The target is a Cro/C1-type helix-turn-helix DNA-binding domain-containing protein from Bacillales, and the sequence here may be a single domain of it. Its binding site is a largely hydrophobic patch of strand and helix residues, bordered by charged side chains and accessible backbone.

Target sequence: MVIRIKLKEILSNKGISQKELKKMIDKKYYNGEDKFRTATISEIYNNQRKSINKNHLEMIYNTLELKSMDELIEVIEE

The starting design is a 73-residue helical minibinder: SAYERAERKEERLFDQFFELFDDPSEAIKEFLKRAILRFAERRRSIPAFRTAEGRRRFADRMMGKLRRRAAAQ

Folding the sequences together gives this model.
């Protein structure tokens, strides 16, 4: 079983770029300072992470005001 | 029993899956429980998973396993 993060689909549906998401996270969690790494978003967006950082998923979840983790995470069997 | 052996086989599929989550939040735990229930529902040919109660018991056991892994960290 494999986990896939659906961030690409979410951003496409909302019309939000990776740059915009980064700015929204910086605004919500870092007083607008440039602190959330662009590479972190890119790696999650492209499913390039070996492990899943709970804090990063929660920050994205809260920033995008998602209603359920089912919107962000899916399980792929096999 | 055959029930127990089939159930243990399905448990092993989740072992690697749980390694991806380091101390999951309540929102992630709720997602994982729903994913386990969906997994069991797609496998209703396994006798333990034929009833909602059997699927719930399996999910509760897998969530207990996840908690024990987190505590061992």
């Amino acid at each position: 079983m494999v986990i896939r993060i659906k961030l690409k689909e979410i951003l496409s549906n909302k019309g939000i770029s990776q740059k915009e998401l980064k700015k929204m996270i910086d605004k919500k969690y870092y007083n607008g300072e440039d602190k959330f790494r662009t590479a972190t978003i890119s790696e999650i967006y492209n499913n390039q992470r070996k492990s899943i950082n709970k804090n990063h998923l929660e920050m994205i979840y809260n920033t995008l005001e998602l209603k359920s983790m089912d919107e962000l995470i899916e399980v792929i069997e096999e | 029993s055959a029930y127990e052996r089939a159930e243990r086989k399905e448990e092993r599929l989740f072992d690697q899956f749980f390694e991806l989550f380091d101390d999951p939040s309540e929102a992630i735990k709720e997602f994982l429980k729903r994913a386990i229930l969906r997994f069991a529902e797609r496998r209703r040919s396994i006798p333990a998973f034929r009833t909602a109660e059997g699927r719930r018991r399996f999910a509760d056991r897998m969530m207990g396993k996840l908690r024990r892994r987190a505590a061992a960290q």

Every structure and binding outcome below comes from computational prediction, and none has been measured.

In the starting model, the binder's first helix and the loop after it lie against target M1 and I3, and its second helix covers target M69, I73 and V75. Salt bridges reach target K54, D70 and E77. Each variant is compared with the parent sequence, meaning the best design up to that point, and every swap is in the binder.

F17D replaces a first-helix phenylalanine that rests against target I3. Predicted affinity is lower, and the starting design remains the parent. The variant cannot be placed on the target with confidence, so its contacts are unknown. A plausible reason for the drop is the cost of stripping water from a carboxylate beside a hydrophobic side chain.

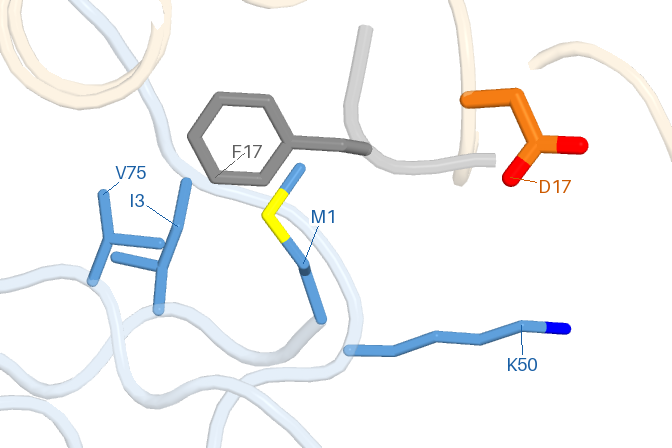
F17D is laid onto the parent's pose, with the old side chain in gray, the new one in orange, and target M1, I3, K50 and V75 in blue. In every panel, a dashed line is a polar contact in that particular model; the text counts only contacts that most of the models share.

E10V changes a first-helix glutamate that has no consistent contact with the target. This swap is expected to enhance affinity greatly, and it enters the parent sequence. The valine only grazes target M1, but binder L13 now settles against target M1, I3 and V75, while binder F14 and F21 lose their contacts with M1 and I3, respectively. Removing the charge may let this end of the helix seat differently on the hydrophobic patch.

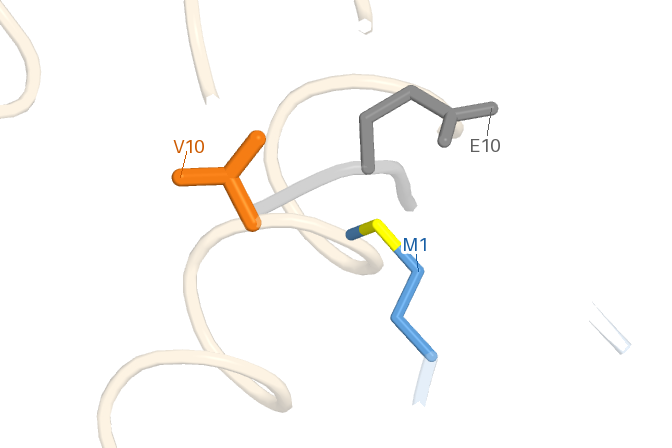
E10V is shown near target M1, with the old binder laid onto the new pose.

In the second helix, F31Y adds a hydroxyl to a ring lying across target M69, D70, I73, E74 and V75. The variant has lower predicted affinity and is set aside. Tyrosine keeps most of those contacts and hydrogen bonds to the backbone of target I73 and V75. Those bonds may not repay the cost of burying a polar group on an already bulky side chain.

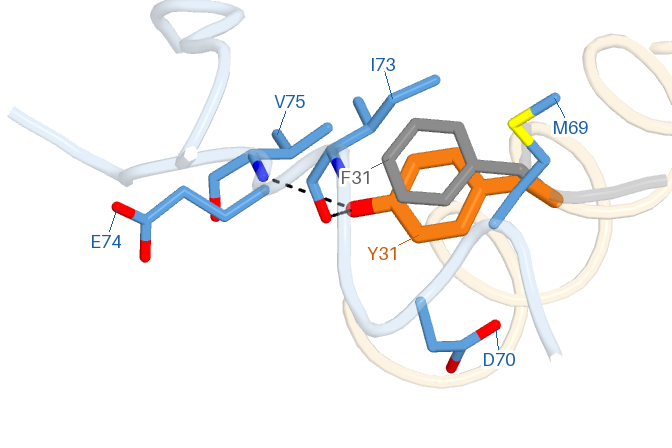
F31Y is shown with target M69, D70, I73, E74 and V75.

L20R alters a first-helix leucine that touches target I3 and I52 and shares a backbone hydrogen bond with I52. It is expected to reduce affinity, so leucine stays. Arginine preserves that bond, leans on target K50 and hydrogen bonds to the backbone of target I3, R49 and K50. The likely penalty is a positive charge in a partly hydrophobic spot next to the target's own basic residues.

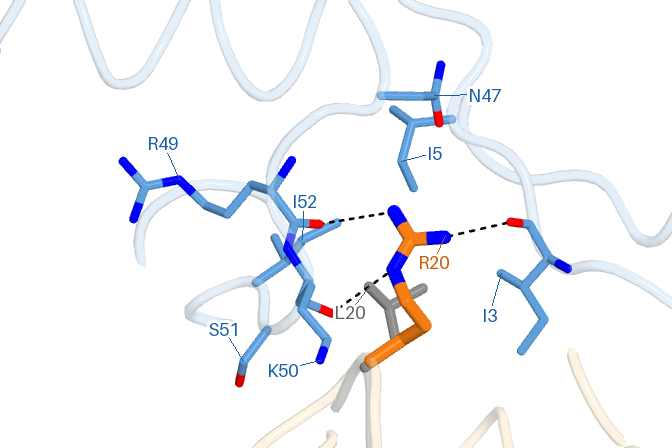
L20R appears among target I3, I5, N47 and R49 through I52.

The next variant combines K9I and F31V. Binder K9, in the first helix, only brushes target M1, while F31 spans the patch from target M69 to V75. Predicted affinity is about the same, and neither swap is adopted. I9 remains marginal, and V31 contacts target M69, D70 and I73. Binder F21 and I28 now reach target I73, but binder R38 loses its salt bridge to D70. Gains and losses may cancel, though the pair cannot show what each swap does alone.

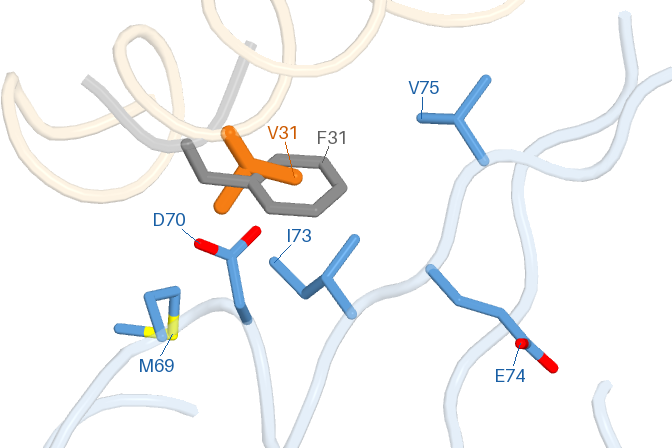
The F31V swap of this pair is drawn with target M69, D70, I73, E74 and V75.

F17A trims the ring that contacts target I3 down to a methyl group. There is little change in predicted affinity, and the parent keeps F17. Alanine hardly reaches I3, but binder F21 picks up target I3, I5 and I73, which may compensate. The ring seems dispensable here, suggesting that charge was the trouble with aspartate, although that swap was made in a different parent.

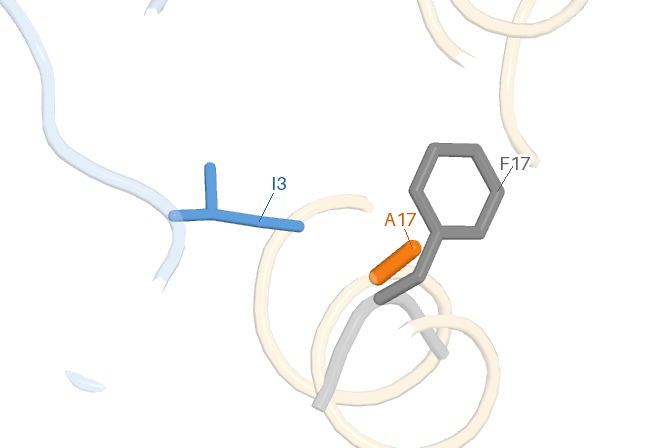
F17A is shown beside target I3.

In the loop between the first two helices, D23E lengthens an aspartate that touches target K54 and forms a salt bridge with it. Predicted affinity is essentially unchanged, so D23 is retained. Glutamate makes the same contacts, presumably because a flexible lysine can accommodate either length.

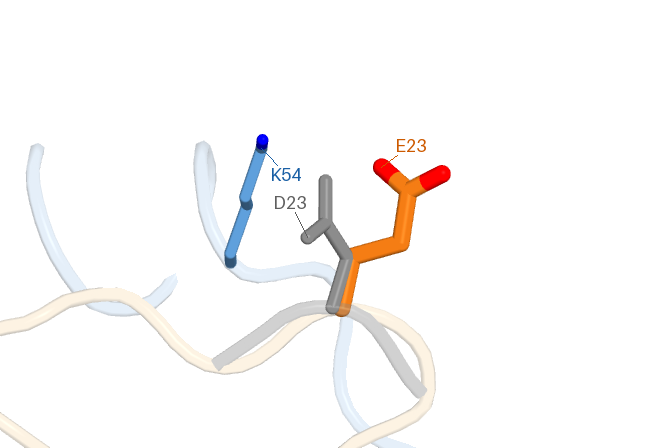
D23E is shown with target K54.

D22H and A35V come together. Binder D22, in the loop, makes only glancing contact with target S51, and A35, in the second helix, sits against target V75. The pair is expected to reduce affinity and is not kept. Each new residue has the same partner as before. Elsewhere, binder F21 gains target I73, and binder Q16 loses its hydrogen bond to the backbone of target I3. Either crowding by valine or an altered loop could be responsible.

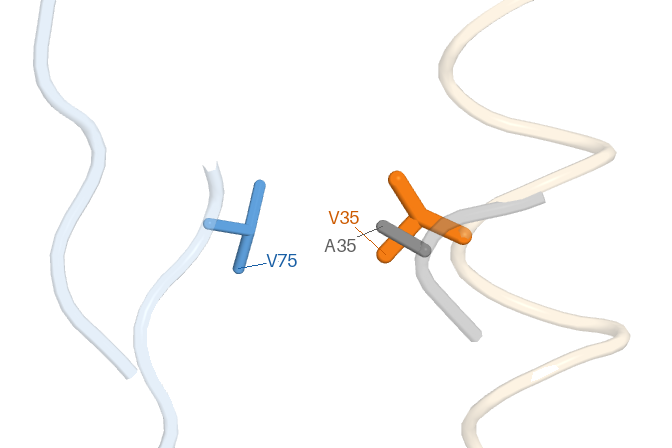
The A35V swap of this pair is drawn beside target V75.

Another double variant carries K9V and I28V. The lysine skims target M1, and the isoleucine, in the second helix, contacts target L57 and M69. Predicted affinity is higher, and both swaps join the parent sequence. V9 is still peripheral, whereas V28 touches target M69 and I73, and binder F21 now nestles against target I3, I5 and I73. A smaller residue at 28 may make room for that ring, but losing the charge at 9 could contribute too.

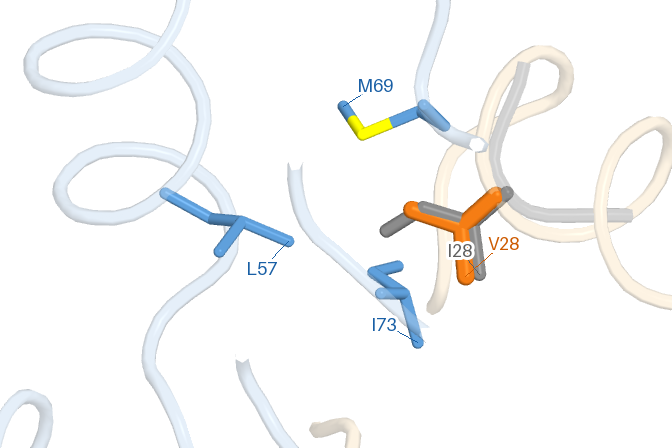
The I28V swap of this pair appears with target L57, M69 and I73.

A27F puts a large ring in place of a second-helix alanine that touches target M69. Predicted affinity falls sharply, and alanine stays. The phenylalanine reaches target Y61 as well as M69, but binder F21 loses target I3 and binder D22 loses a backbone hydrogen bond with target I52. Binder Q16 also trades its bond to the target M1 backbone for contact with V2 and I3. The ring probably wedges the binder out of position.

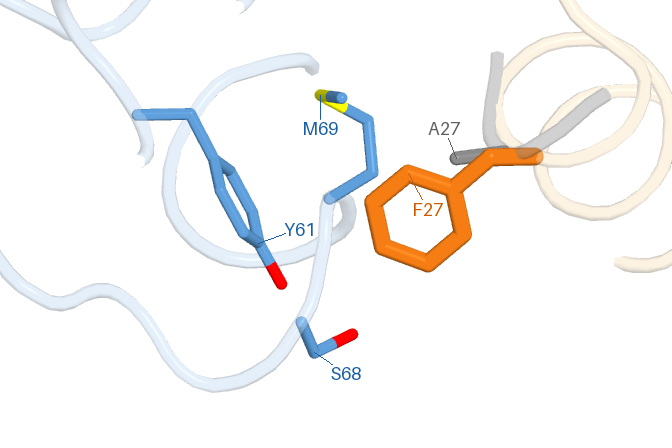
A27F is shown with target Y61, S68 and M69.

D22G removes the side chain of the loop residue whose backbone pairs with target I52. This is expected to reduce affinity, leaving the parent as it was. Glycine makes no lasting target contact, and binder D23 lies less closely against target K54, although binder L20 gains target S51. Glycine's flexibility may loosen the loop, which would explain how a side-chain swap can cost a backbone bond.

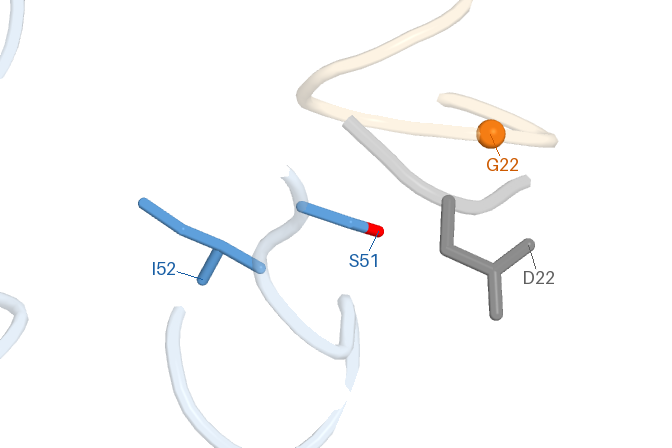
D22G is drawn alongside target S51 and I52.

Farther along the second helix, F39R replaces a ring that covers target M1. The result is much lower predicted affinity, and the swap is dropped. Arginine still touches M1 and forms a salt bridge with target E77, but binder R43 loses its own bridge to E77 and binder A35 parts from target V75. The design appears to give up good hydrophobic cover merely to exchange one ion pair for another.

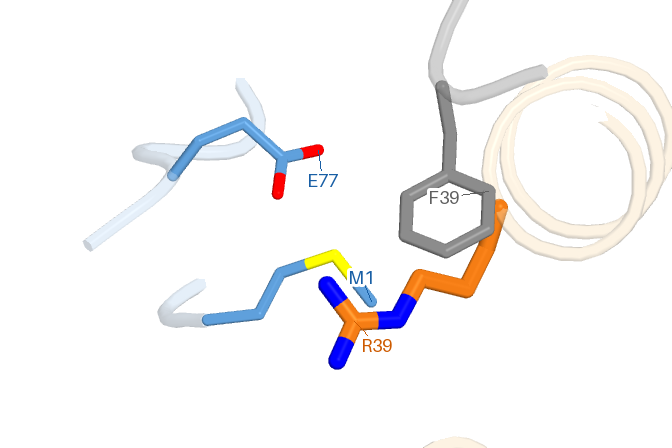
F39R is shown with target M1 and E77.

D23Y with R34I changes two charged residues, the loop aspartate paired with target K54 and a second-helix arginine paired with target D70. Together they are expected to reduce affinity substantially, and neither is carried forward. Tyrosine lies against K54 without a salt bridge, and isoleucine finds no steady partner. Binder F17 and F21 also lose target I3, and L20 loses target I52. The two bridges may jointly help align the binder, but the loss cannot be assigned to either swap.

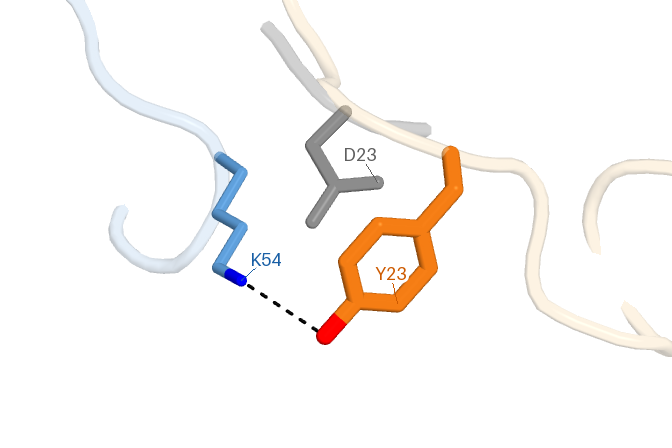
The D23Y swap of this pair is shown beside target K54.

F31V is now made alone, shrinking the side chain that contacts target M69, D70, I73, E74 and V75. Predicted affinity is higher, and this variant becomes the parent. Valine keeps M69, D70 and I73, and the bridge from binder R38 to D70 again disappears. Across the interface, binder E19 gains contact and a salt bridge with target K50, plus a backbone hydrogen bond with target S51. Less bulk may let the binder settle toward that loop. The earlier neutral result came with I9 and I28, so the benefit seems to depend on the rest of the sequence.

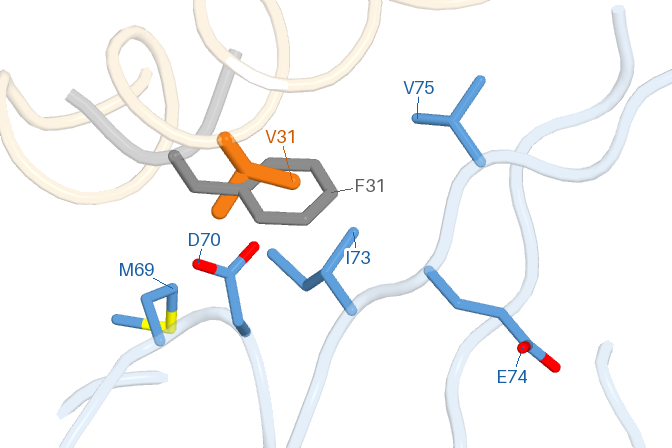
F31V appears with target M69, D70, I73, E74 and V75.

V28I restores the starting residue where valine touches target M69 and I73. The reversal is expected to reduce affinity, so V28 stays. Isoleucine has the same partners, and binder R34 gains closer contact with target D70, but binder E19 loses its interactions with target K50 and S51. This isolates a preference for valine in this parent, where one extra carbon may be enough to shift the binder.

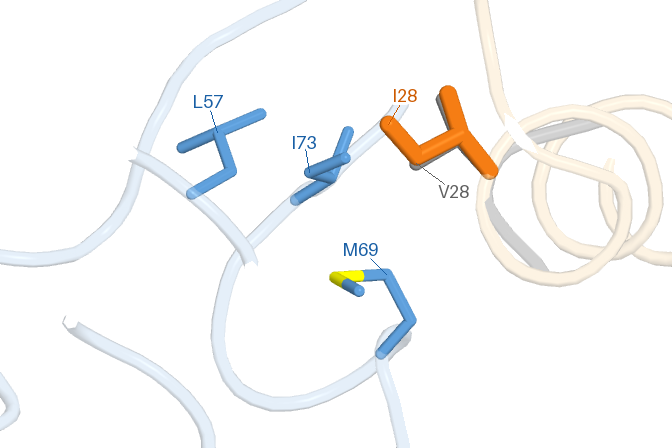
V28I is drawn with target L57, M69 and I73.

D23N neutralizes the loop aspartate that pairs with target K54. Predicted affinity holds roughly level, and the parent is unchanged. Asparagine has no salt bridge and only faint contact with the lysine, so this bridge probably contributes little by itself. That suggests the large drop with D23Y and R34I arose from tyrosine's bulk, the change at 34, or the two swaps acting together.

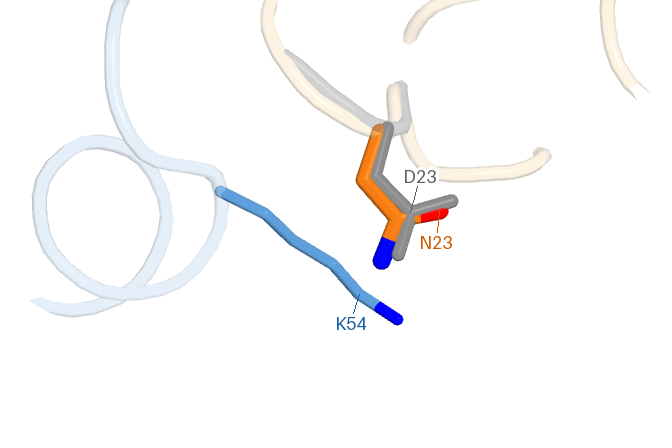
D23N is shown next to target K54.

L20T puts a smaller, polar residue where leucine contacts target I3 and I52 and pairs its backbone with target S51 and I52. No appreciable change in affinity is expected, and L20 is retained. Threonine gives up the hydrophobic contacts but keeps the backbone bonds. Binder S25 gains contact with target K54, while binder Q16 loses its bond to target M1. Backbone pairing may matter more here than leucine's bulk, though arginine shows that not every side chain is accommodated.

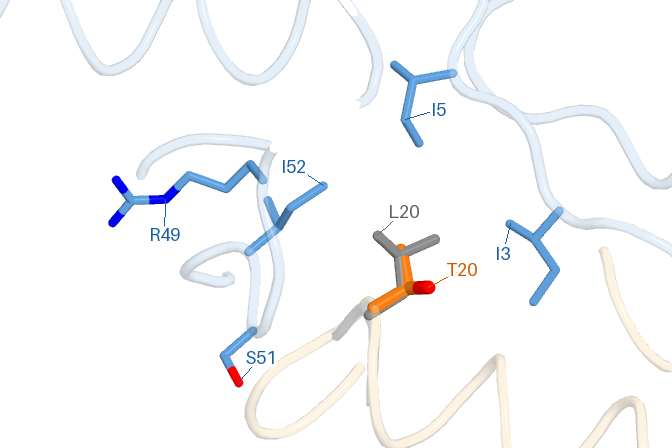
L20T appears among target I3, I5, R49, S51 and I52.

Q16I and V31I are made together. Binder Q16, in the first helix, hydrogen bonds to the backbone of target M1 and I3, and V31 touches target M69, D70 and I73. Predicted affinity is far lower, and both are discarded. I16 rests on I3, but its side chain cannot hydrogen bond. I31 keeps valine's partners, while binder E19 loses its hold on target K50 and S51. The missing amide and the added bulk at 31 are both plausible causes.

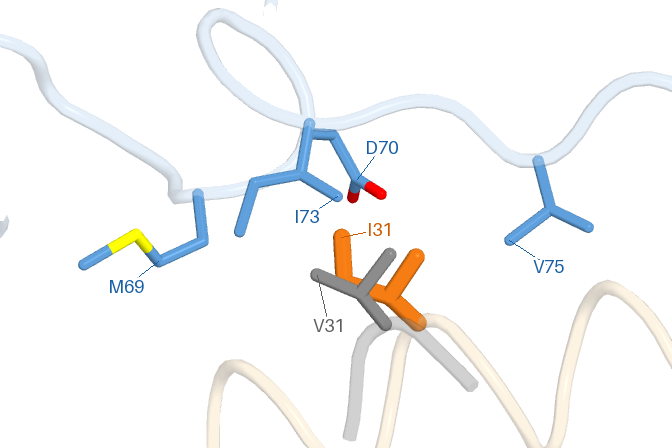
The V31I swap of this pair is drawn with target M69, D70, I73 and V75.

R42A truncates a second-helix arginine that lies against target E77 and forms a salt bridge with it. Predicted affinity scarcely moves, and the parent keeps R42. Alanine makes no persistent contact with the target. Binder R43 also pairs with E77, which may make the bridge from R42 redundant.

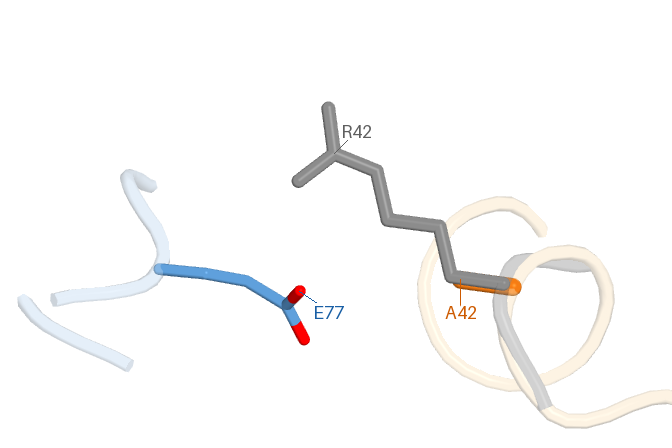
R42A is shown with target E77.

The best design overall carries K9V, E10V, I28V and F31V. Its predicted affinity is far higher than that of the starting design, and its interface is modelled with confidence.

Final sequence: SAYERAERVVERLFDQFFELFDDPSEAVKEVLKRAILRFAERRRSIPAFRTAEGRRRFADRMMGKLRRRAAAQ

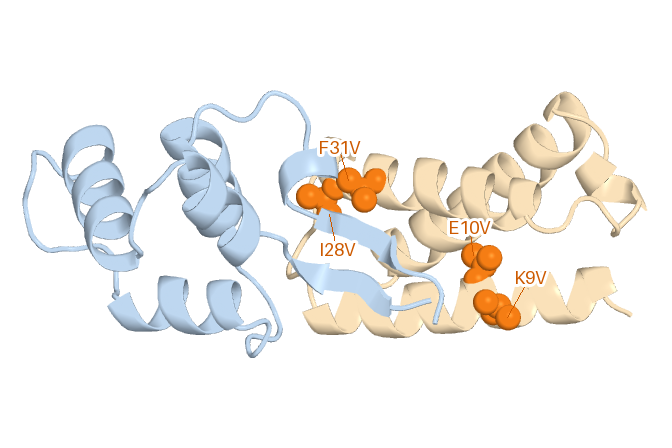
The final complex is shown with the target in pale blue, the binder in pale orange, and the side chains that differ from the start as orange spheres.

Against this target, the predictions favor a hydrophobic face that fits without crowding. Binder L13, F21 and F39 cover the target's N-terminal M1, I3 and I5, with F21 also reaching target I52, L57 and I73. Valine is favored over glutamate at nearby binder position 10, despite making little direct contact. Over target M69, I73 and V75, the preference is for small nonpolar residues: A27, V28, V31 and, less certainly, A35.

The favored polar contacts run largely to the target's backbone. Binder E19, L20 and D22 pair with target S51 and I52, and the Q16 amide bonds to target M1 and I3, although its contribution was never isolated. Around the rim, binder acids face target K50 and K54, and binder arginines face target D70 and E77. There is room for variation, since F17A, L20T, D23E, D23N and R42A each leave predicted affinity about level.

The predictions disfavor aspartate at binder position 17, arginine at 20 or 39, glycine at 22, and extra bulk at 27, 28 or 31. An added hydrogen bond or salt bridge can accompany lower predicted affinity, so each swap is best judged by how the whole interface responds.